# Fitting an antibody Fv to a DUF971 domain

A glutamate on a strand near the N-terminus, set among polar and hydrophobic neighbours, marks this site on a DUF971 domain-containing protein from the Bacteroidota/Chlorobiota group. Binding was never measured: all structures and outcomes here are computed predictions.

Target: MHPLNFEQPSPELLAIRWQDETTSTISTTLLRQHCPCTNCRSNAHLIPTNGRSLLTQSMTTIRELVLIGSRQLQIIWEDGHQWGLYSWEMLRTLADQKLPGPEPNPPRRGG

Starting Fv: VH: EVQLVESGGGLVQPGGSLRLSCAASGFTFSSYGMHWVRQAPGKGLEWVGWIFTFDGSTDYADSVKGRFTISADTSKNTAYLQMNSLRAEDTAVYYCARRQLRSVYWGQGTLVTVSS VL: DIQMTQSPSSLSASVGDRVTITCRASQDVSSFLAWYQQKPGKAPKLLIYSGSNLASGVPSRFSGSGSGTDFTLTISSLQPEDFATYYCQQSFSGTFTFGQGTKVEIK

Folding the sequences together gives this model.
Amino acid sequence: MHPLNFEQPSPELLAIRWQDETTSTISTTLLRQHCPCTNCRSNAHLIPTNGRSLLTQSMTTIRELVLIGSRQLQIIWEDGHQWGLYSWEMLRTLADQKLPGPEPNPPRRGG
Amino acid sequence: EVQLVESGGGLVQPGGSLRLSCAASGFTFSSYGMHWVRQAPGKGLEWVGWIFTFDGSTDYADSVKGRFTISADTSKNTAYLQMNSLRAEDTAVYYCARRQLRSVYWGQGTLVTVSS
Amino acid sequence: DIQMTQSPSSLSASVGDRVTITCRASQDVSSFLAWYQQKPGKAPKLLIYSGSNLASGVPSRFSGSGSGTDFTLTISSLQPEDFATYYCQQSFSGTFTFGQGTKVEIK
Repeated sequence: MHPLNFEQPSPELLAIRWQDETTSTISTTLLRQHCPCTNCRSNAHLIPTNGRSLLTQSMTTIRELVLIGSRQLQIIWEDGHQWGLYSWEMLRTLADQKLPGPEPNPPRRGG
Repeated sequence: EVQLVESGGGLVQPGGSLRLSCAASGFTFSSYGMHWVRQAPGKGLEWVGWIFTFDGSTDYADSVKGRFTISADTSKNTAYLQMNSLRAEDTAVYYCARRQLRSVYWGQGTLVTVSS
Repeated sequence: DIQMTQSPSSLSASVGDRVTITCRASQDVSSFLAWYQQKPGKAPKLLIYSGSNLASGVPSRFSGSGSGTDFTLTISSLQPEDFATYYCQQSFSGTFTFGQGTKVEIK
């Protein structure tokens, strides 16, 4: 399954339209916080746990998107960081971590 | 710098075939999708099709499906539009374009005239 | 294919006028809509991406609004260099269709 198109509904969001006609929307902050490159993975413990972000605007602003083979996205950030390769599966998983806004009538009553 | 240069346009009779080329430079060709867009003289833009250069996947506008084929040769950094069973209404300037997110680059276009 | 319908097909306006152009999609395209400007003999130029975001180097008198099926391009104070043809394009489906265009002419 591969993407058809990428858009940014706002500078803080990346939206991906998939071949299966679904849409993923992911914050650029979440993308940077979960960068899969070795250095970012090794330093994940340095991100504050209380929700405060050490990320600057340039660290969460996308400069360019580059497709790597048939299964991965490279994101080039405005601060020059570019070593994370995001699989399609990872991108869909990160989108699911975003809590949904108002959803139509989910089945949630009392058990 | 990103450059796209179309070539291969010309005069062709109805029912004929023609292959257009889009030579790309200034970027990693296999990392971007490539589009073909045409514009008949005095008319609007019409999207023709695209190719994912990394795996060769394609899609086409209904108006050209079954007659046109898009391909790419990553060793030559070149996308191709093979046009078969040409009709008078295929007369247009044909552009190739690289469109990914907010980044859009266009070639200069190449004219295809289908006339007897 | 998603059909994109622009209104009006053409219009005449004077320098300084506020101009609005609409684009209607045959189905919901979310915010996956771009606006382009094209002058005769030139390749199109991106003005607005993702429904409302101004492309780099585009004057602030251009703005885009809307989502879903109804989109608007607005030029707040028309300038001489804005006489051109304008196109919307959806990028929601795998067949990236354009609207038919709106020609903006000097009155």

Numbering runs sequentially along each chain. Binder residues are marked heavy or light, and all others belong to the target. Each step is compared with the baseline, the best design so far.

## Step 1

What does heavy F54Q + light F32R + light S50Y do to complex formation?

Result: It is predicted to be strongly disfavoured, so the baseline stands. Heavy F54 (CDR-H2) packs on L67, G69 and S70, light F32 (CDR-L1) covers E7, A15, R17 and T23, and light S50 (CDR-L2) hydrogen-bonds to E7 and the Q8 backbone. The variant cannot be placed reliably. Lost aromatic packing or crowding near E7 could be responsible.

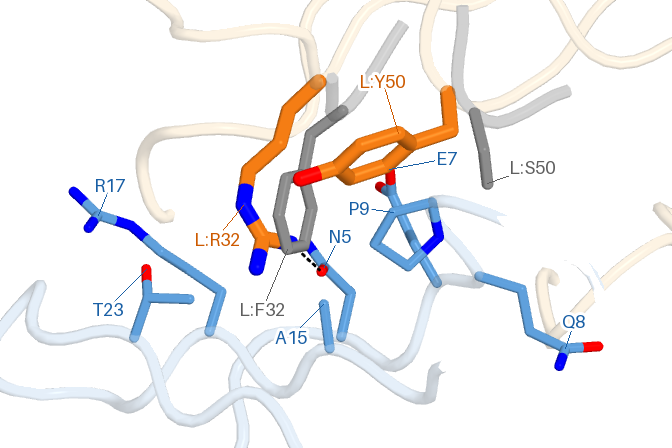
Light F32R and light S50Y near E7, Q8, A15, R17 and T23, with old side chains gray, new ones orange and target residues blue. Here and below, any dashes link polar atoms that lie close in one sampled model; the description keeps to bonds found in a majority of the models.

## Step 2

Heavy G33M: keep or toss?

Result: Keep; predicted binding improves, making this the baseline. The CDR-H1 glycine has no steady contact, whereas methionine brushes P3 and L4. Heavy W50 and heavy S57 gain contacts with H2, and heavy R102 forms a salt bridge with E78, though heavy Q100 leaves L67. Filling empty space may help seat the loops.

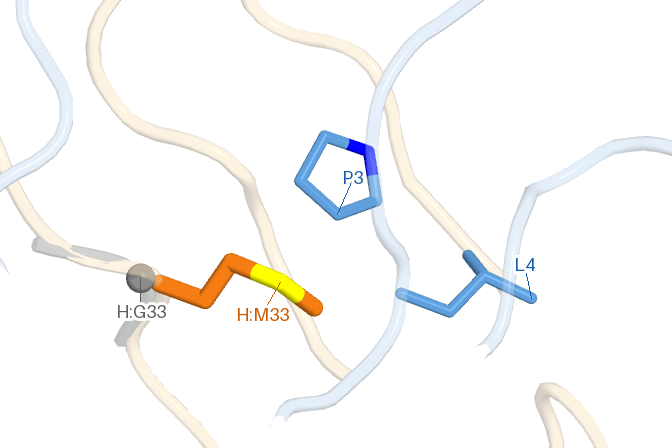
Heavy G33M beside P3 and L4.

## Step 3

Would light G94S disrupt binding?

Result: No, modelled binding looks undisturbed, and the baseline stays. Serine turns this CDR-L3 position's faint contact with L4 into packing, apparently too little to matter.

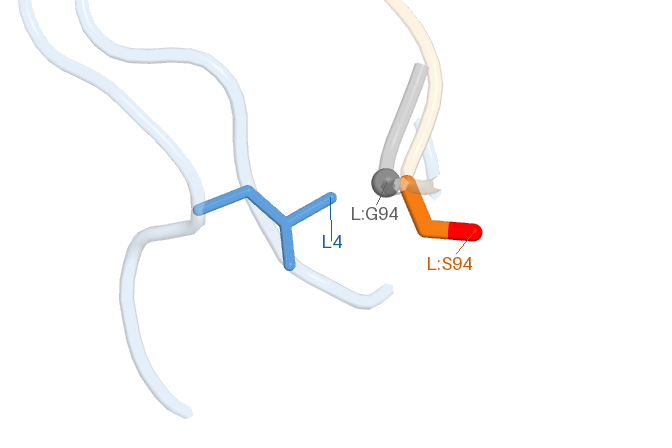
Light G94S beside L4.

## Step 4

Before heavy S57T + light S50N + light S91H goes on the order sheet, does it hurt binding?

Result: Yes, predicted binding suffers, so it is dropped. Heavy T57 (CDR-H2) loses serine's hydrogen bond to H2. Light N50 packs on E7 and Q8 without serine's bonds to them. Light H91 (CDR-L3) keeps a backbone bond to N5 but loses the other bonds to N5 and E7. The thinner polar network is a plausible cause.

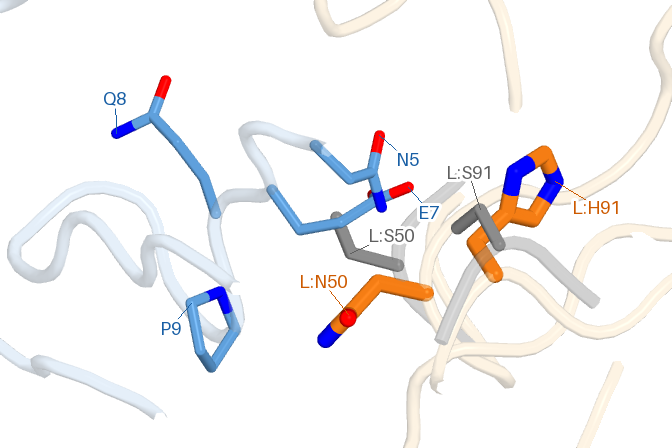
Light S50N and light S91H around N5, E7, Q8 and P9.

## Step 5

Does light S31G improve or worsen binding?

Result: It worsens predicted binding and is discarded. The CDR-L1 serine only grazes P9, and glycine has no steady contact. So small a loss hardly explains the outcome; glycine may loosen the loop.

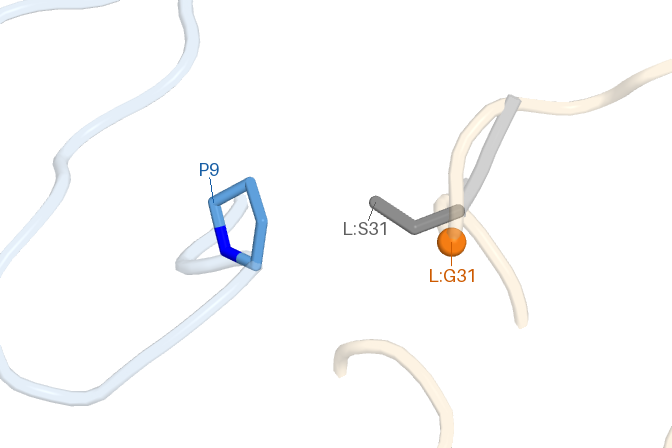
Light S31G near P9.

## Step 6

Is the light F92W variant a stronger or weaker binder than the baseline?

Result: Neither; it is predicted to be about on par and is not kept. Both CDR-L3 aromatics pack on R17 and bond to it through the backbone, so the larger ring seems to add little.

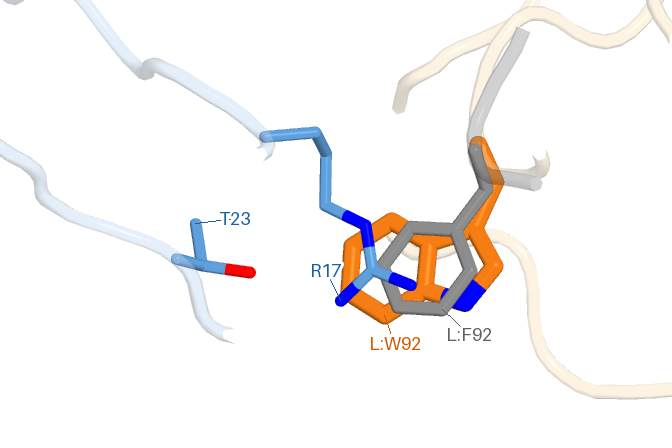
Light F92W beside R17 and T23.

## Step 7

How does heavy W50Y + heavy L101Q affect complex formation?

Result: It is predicted to be strongly disfavoured, and both changes are dropped. Heavy W50 (CDR-H2) packs on H2 and L4, and heavy L101 (CDR-H3) on F6, E7, Q8 and L65. No dependable bound model emerges afterwards. A smaller ring, or a polar amide against F6 and L65, could each undermine hydrophobic packing.

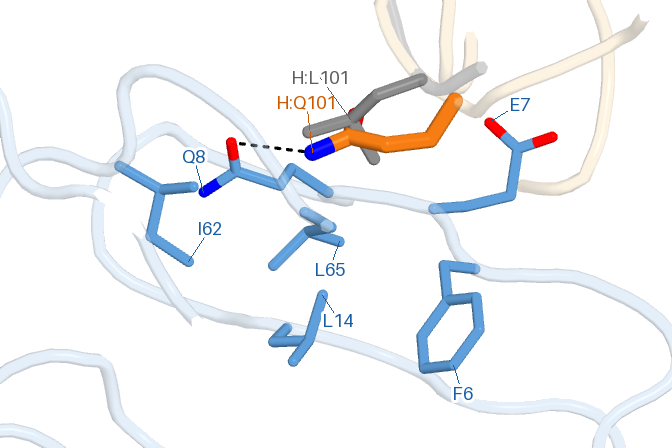
Heavy L101Q among F6, E7, Q8 and L65.

## Step 8

Light G94M: keep or toss?

Result: Toss; predicted binding worsens. Methionine packs on L4, which glycine only skims, but heavy W50 and heavy S57 lose their contacts with H2. Since serine is tolerated here, the longer side chain may displace the target's N-terminus.

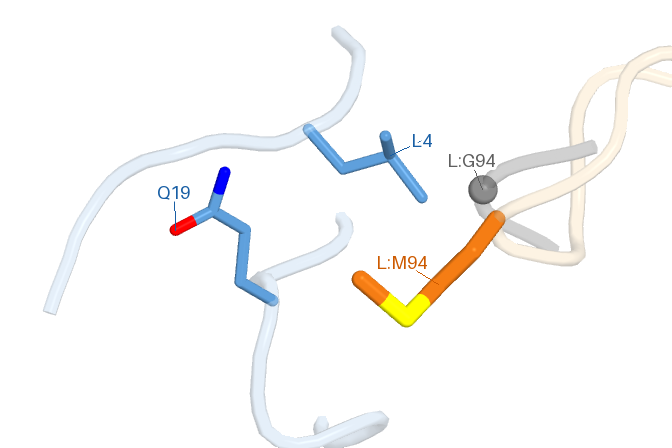
Light G94M near L4 and Q19.

## Step 9

Would heavy F54Y disrupt binding?

Result: No, predicted binding is about the same, and phenylalanine stays. Either ring packs on G69 and S70, and the added hydroxyl finds no evident partner.

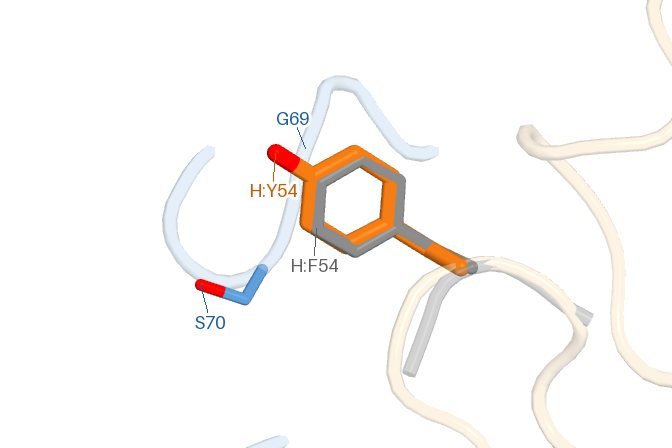
Heavy F54Y against G69 and S70.

## Step 10

Before ordering heavy F52N + light S31F + light S91A, should we expect it to hurt binding?

Result: No, it is predicted to help and becomes the baseline. Light F31 packs on P9 and A15, where serine barely reaches P9. Heavy N52 (CDR-H2) gives up phenylalanine's packing on L67 and just touches H2. Light A91 retains only the backbone bond to N5, so serine's other bonds to N5 and E7 appear dispensable. The new aromatic packing may outweigh the losses, but no change is tested alone.

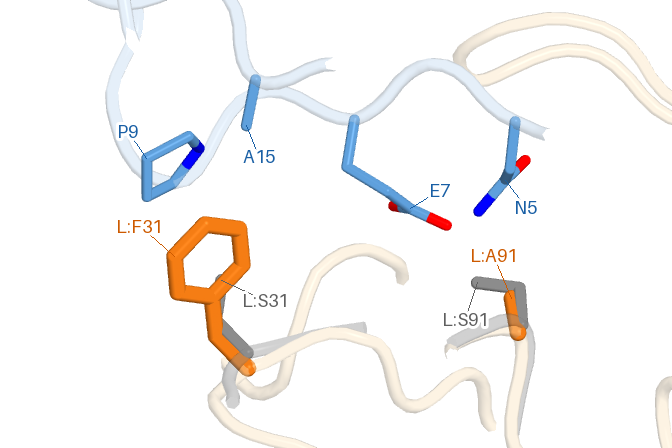
Light S91A and light S31F near N5, E7, P9 and A15.

## Step 11

Does heavy Q100L + light N53R improve or worsen binding?

Result: It improves predicted binding, and both changes join the baseline. In CDR-H3, glutamine's hydrogen bond to the L65 backbone gives way to leucine packing on F6, L65, V66 and L67, a good chemical match for this hydrophobic patch. Light R53 (CDR-L2) trades a bond to the Q8 backbone for packing on S10 and P11. Heavy S31 and heavy Y32 shift their bonds to the G69 and L67 backbones, respectively. The credit belongs to the pair.

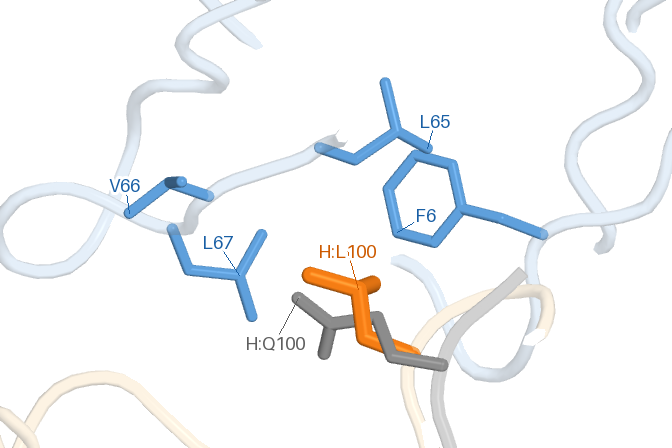
Heavy Q100L against F6, L65, V66 and L67.

## Step 12

Is the light A91L variant stronger or weaker than the baseline?

Result: Neither, by prediction, so alanine remains. Leucine keeps the bond to N5, as expected for a backbone interaction, while light F96 loses its packing on N5.

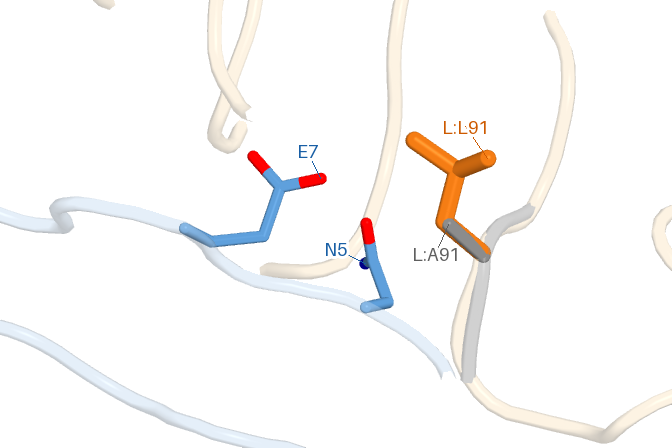
Light A91L near N5 and E7.

## Step 13

What does heavy S30Y + heavy S57G + light Y49R do to complex formation?

Result: It is predicted to be disfavoured, and the baseline holds. Heavy Y30 (CDR-H1) adds packing on G69 and S70, while heavy G57 loses a faint contact with Q19. At framework position light 49, tyrosine only skims E7 and Q8; arginine forms a salt bridge with E7 and bonds to N5 and the F6 backbone. However, heavy L100 loses packing on V66, light S50 on Q8 and light F96 on N5. The new contacts may come at the expense of the existing fit.

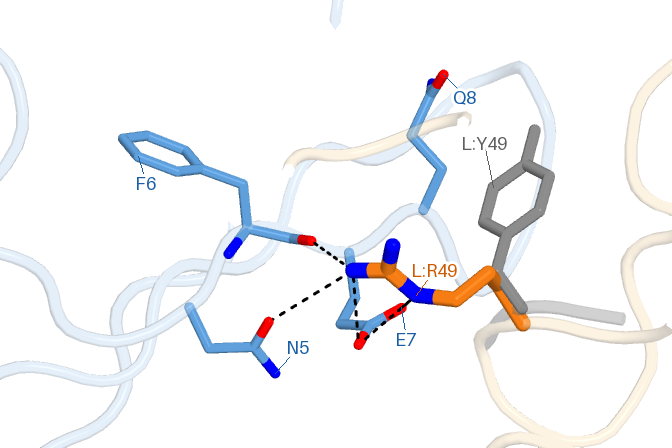
Light Y49R beside N5, F6, E7 and Q8.

## Step 14

Heavy S31K + heavy F54Y: keep or toss?

Result: Toss; predicted binding worsens. Heavy S31 (CDR-H1) packs on L67 and bonds to the G69 backbone, whereas lysine only grazes G69. Heavy Y32 also loses its bond to L67. Heavy Y54 packs on S70 as phenylalanine does and is neutral on an earlier baseline, so lysine is the likelier cause.

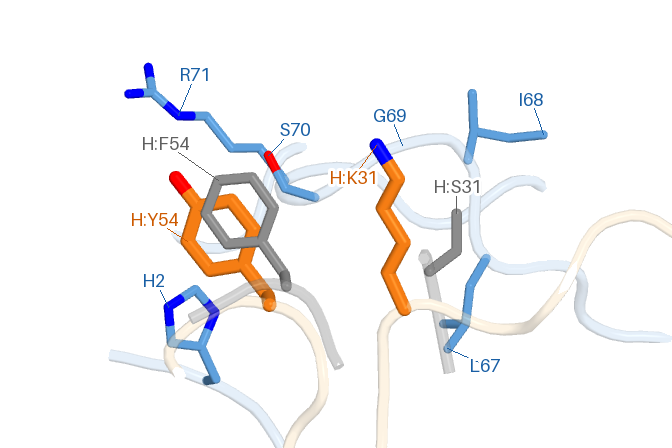
Heavy S31K and heavy F54Y near L67, G69 and S70.

## Step 15

Would heavy L100S + heavy L101I disrupt binding?

Result: Yes, predicted binding is severely disrupted, and the baseline stays. Heavy S100 has no steady contact, abandoning leucine's packing on F6, L65, V66 and L67. Heavy I101 preserves packing on E7, Q8 and L65 and adds F6. This points to the vacated hydrophobic patch, though the changes are not separated.

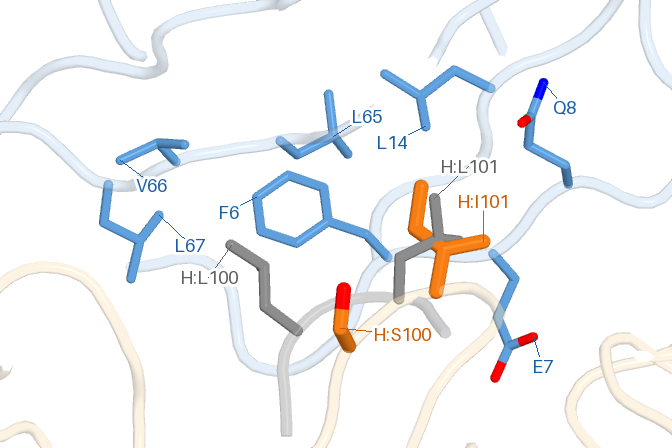
Heavy L101I and heavy L100S around F6, E7, Q8, L65, V66 and L67.

## What this target wants

The best design, from step 11, carries heavy G33M + F52N + Q100L and light S31F + N53R + S91A. It is predicted to bind far better than the start, with a confidently modelled interface.

Final Fv: VH: EVQLVESGGGLVQPGGSLRLSCAASGFTFSSYMMHWVRQAPGKGLEWVGWINTFDGSTDYADSVKGRFTISADTSKNTAYLQMNSLRAEDTAVYYCARRLLRSVYWGQGTLVTVSS VL: DIQMTQSPSSLSASVGDRVTITCRASQDVSFFLAWYQQKPGKAPKLLIYSGSRLASGVPSRFSGSGSGTDFTLTISSLQPEDFATYYCQQAFSGTFTFGQGTKVEIK

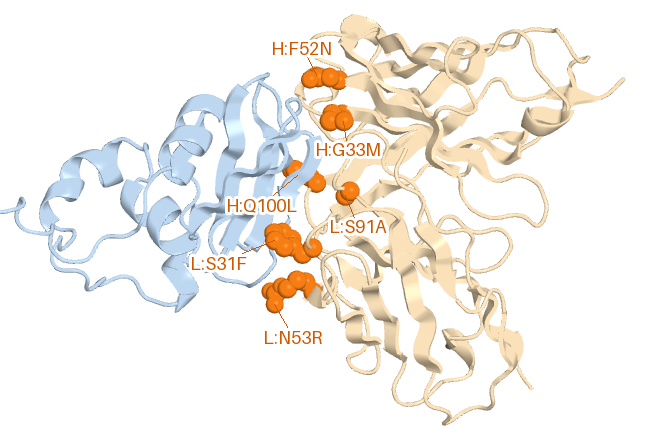
The final complex, with the target pale blue, the binder pale orange and side chains that differ from the start as orange spheres.

The predictions favour hydrophobic side chains at heavy 100 and 101 against F6 and L65 to L67, and heavy M33 and heavy W50 against L4. Aromatics suit light 31, 32 and 92, along P9, A15, R17 and T23, and heavy 54 beside S70. E7 is served by a salt bridge from heavy R99 and hydrogen bonds from light S50. Serine suits heavy 31, next to the G69 backbone, while light 91 accepts alanine or leucine.

The predictions argue against glycine at light 31 and methionine at light 94. Less certainly, because they are tested only in combinations, avoid polar replacements for the CDR-H3 leucines, lysine at heavy 31 and larger residues at light 50.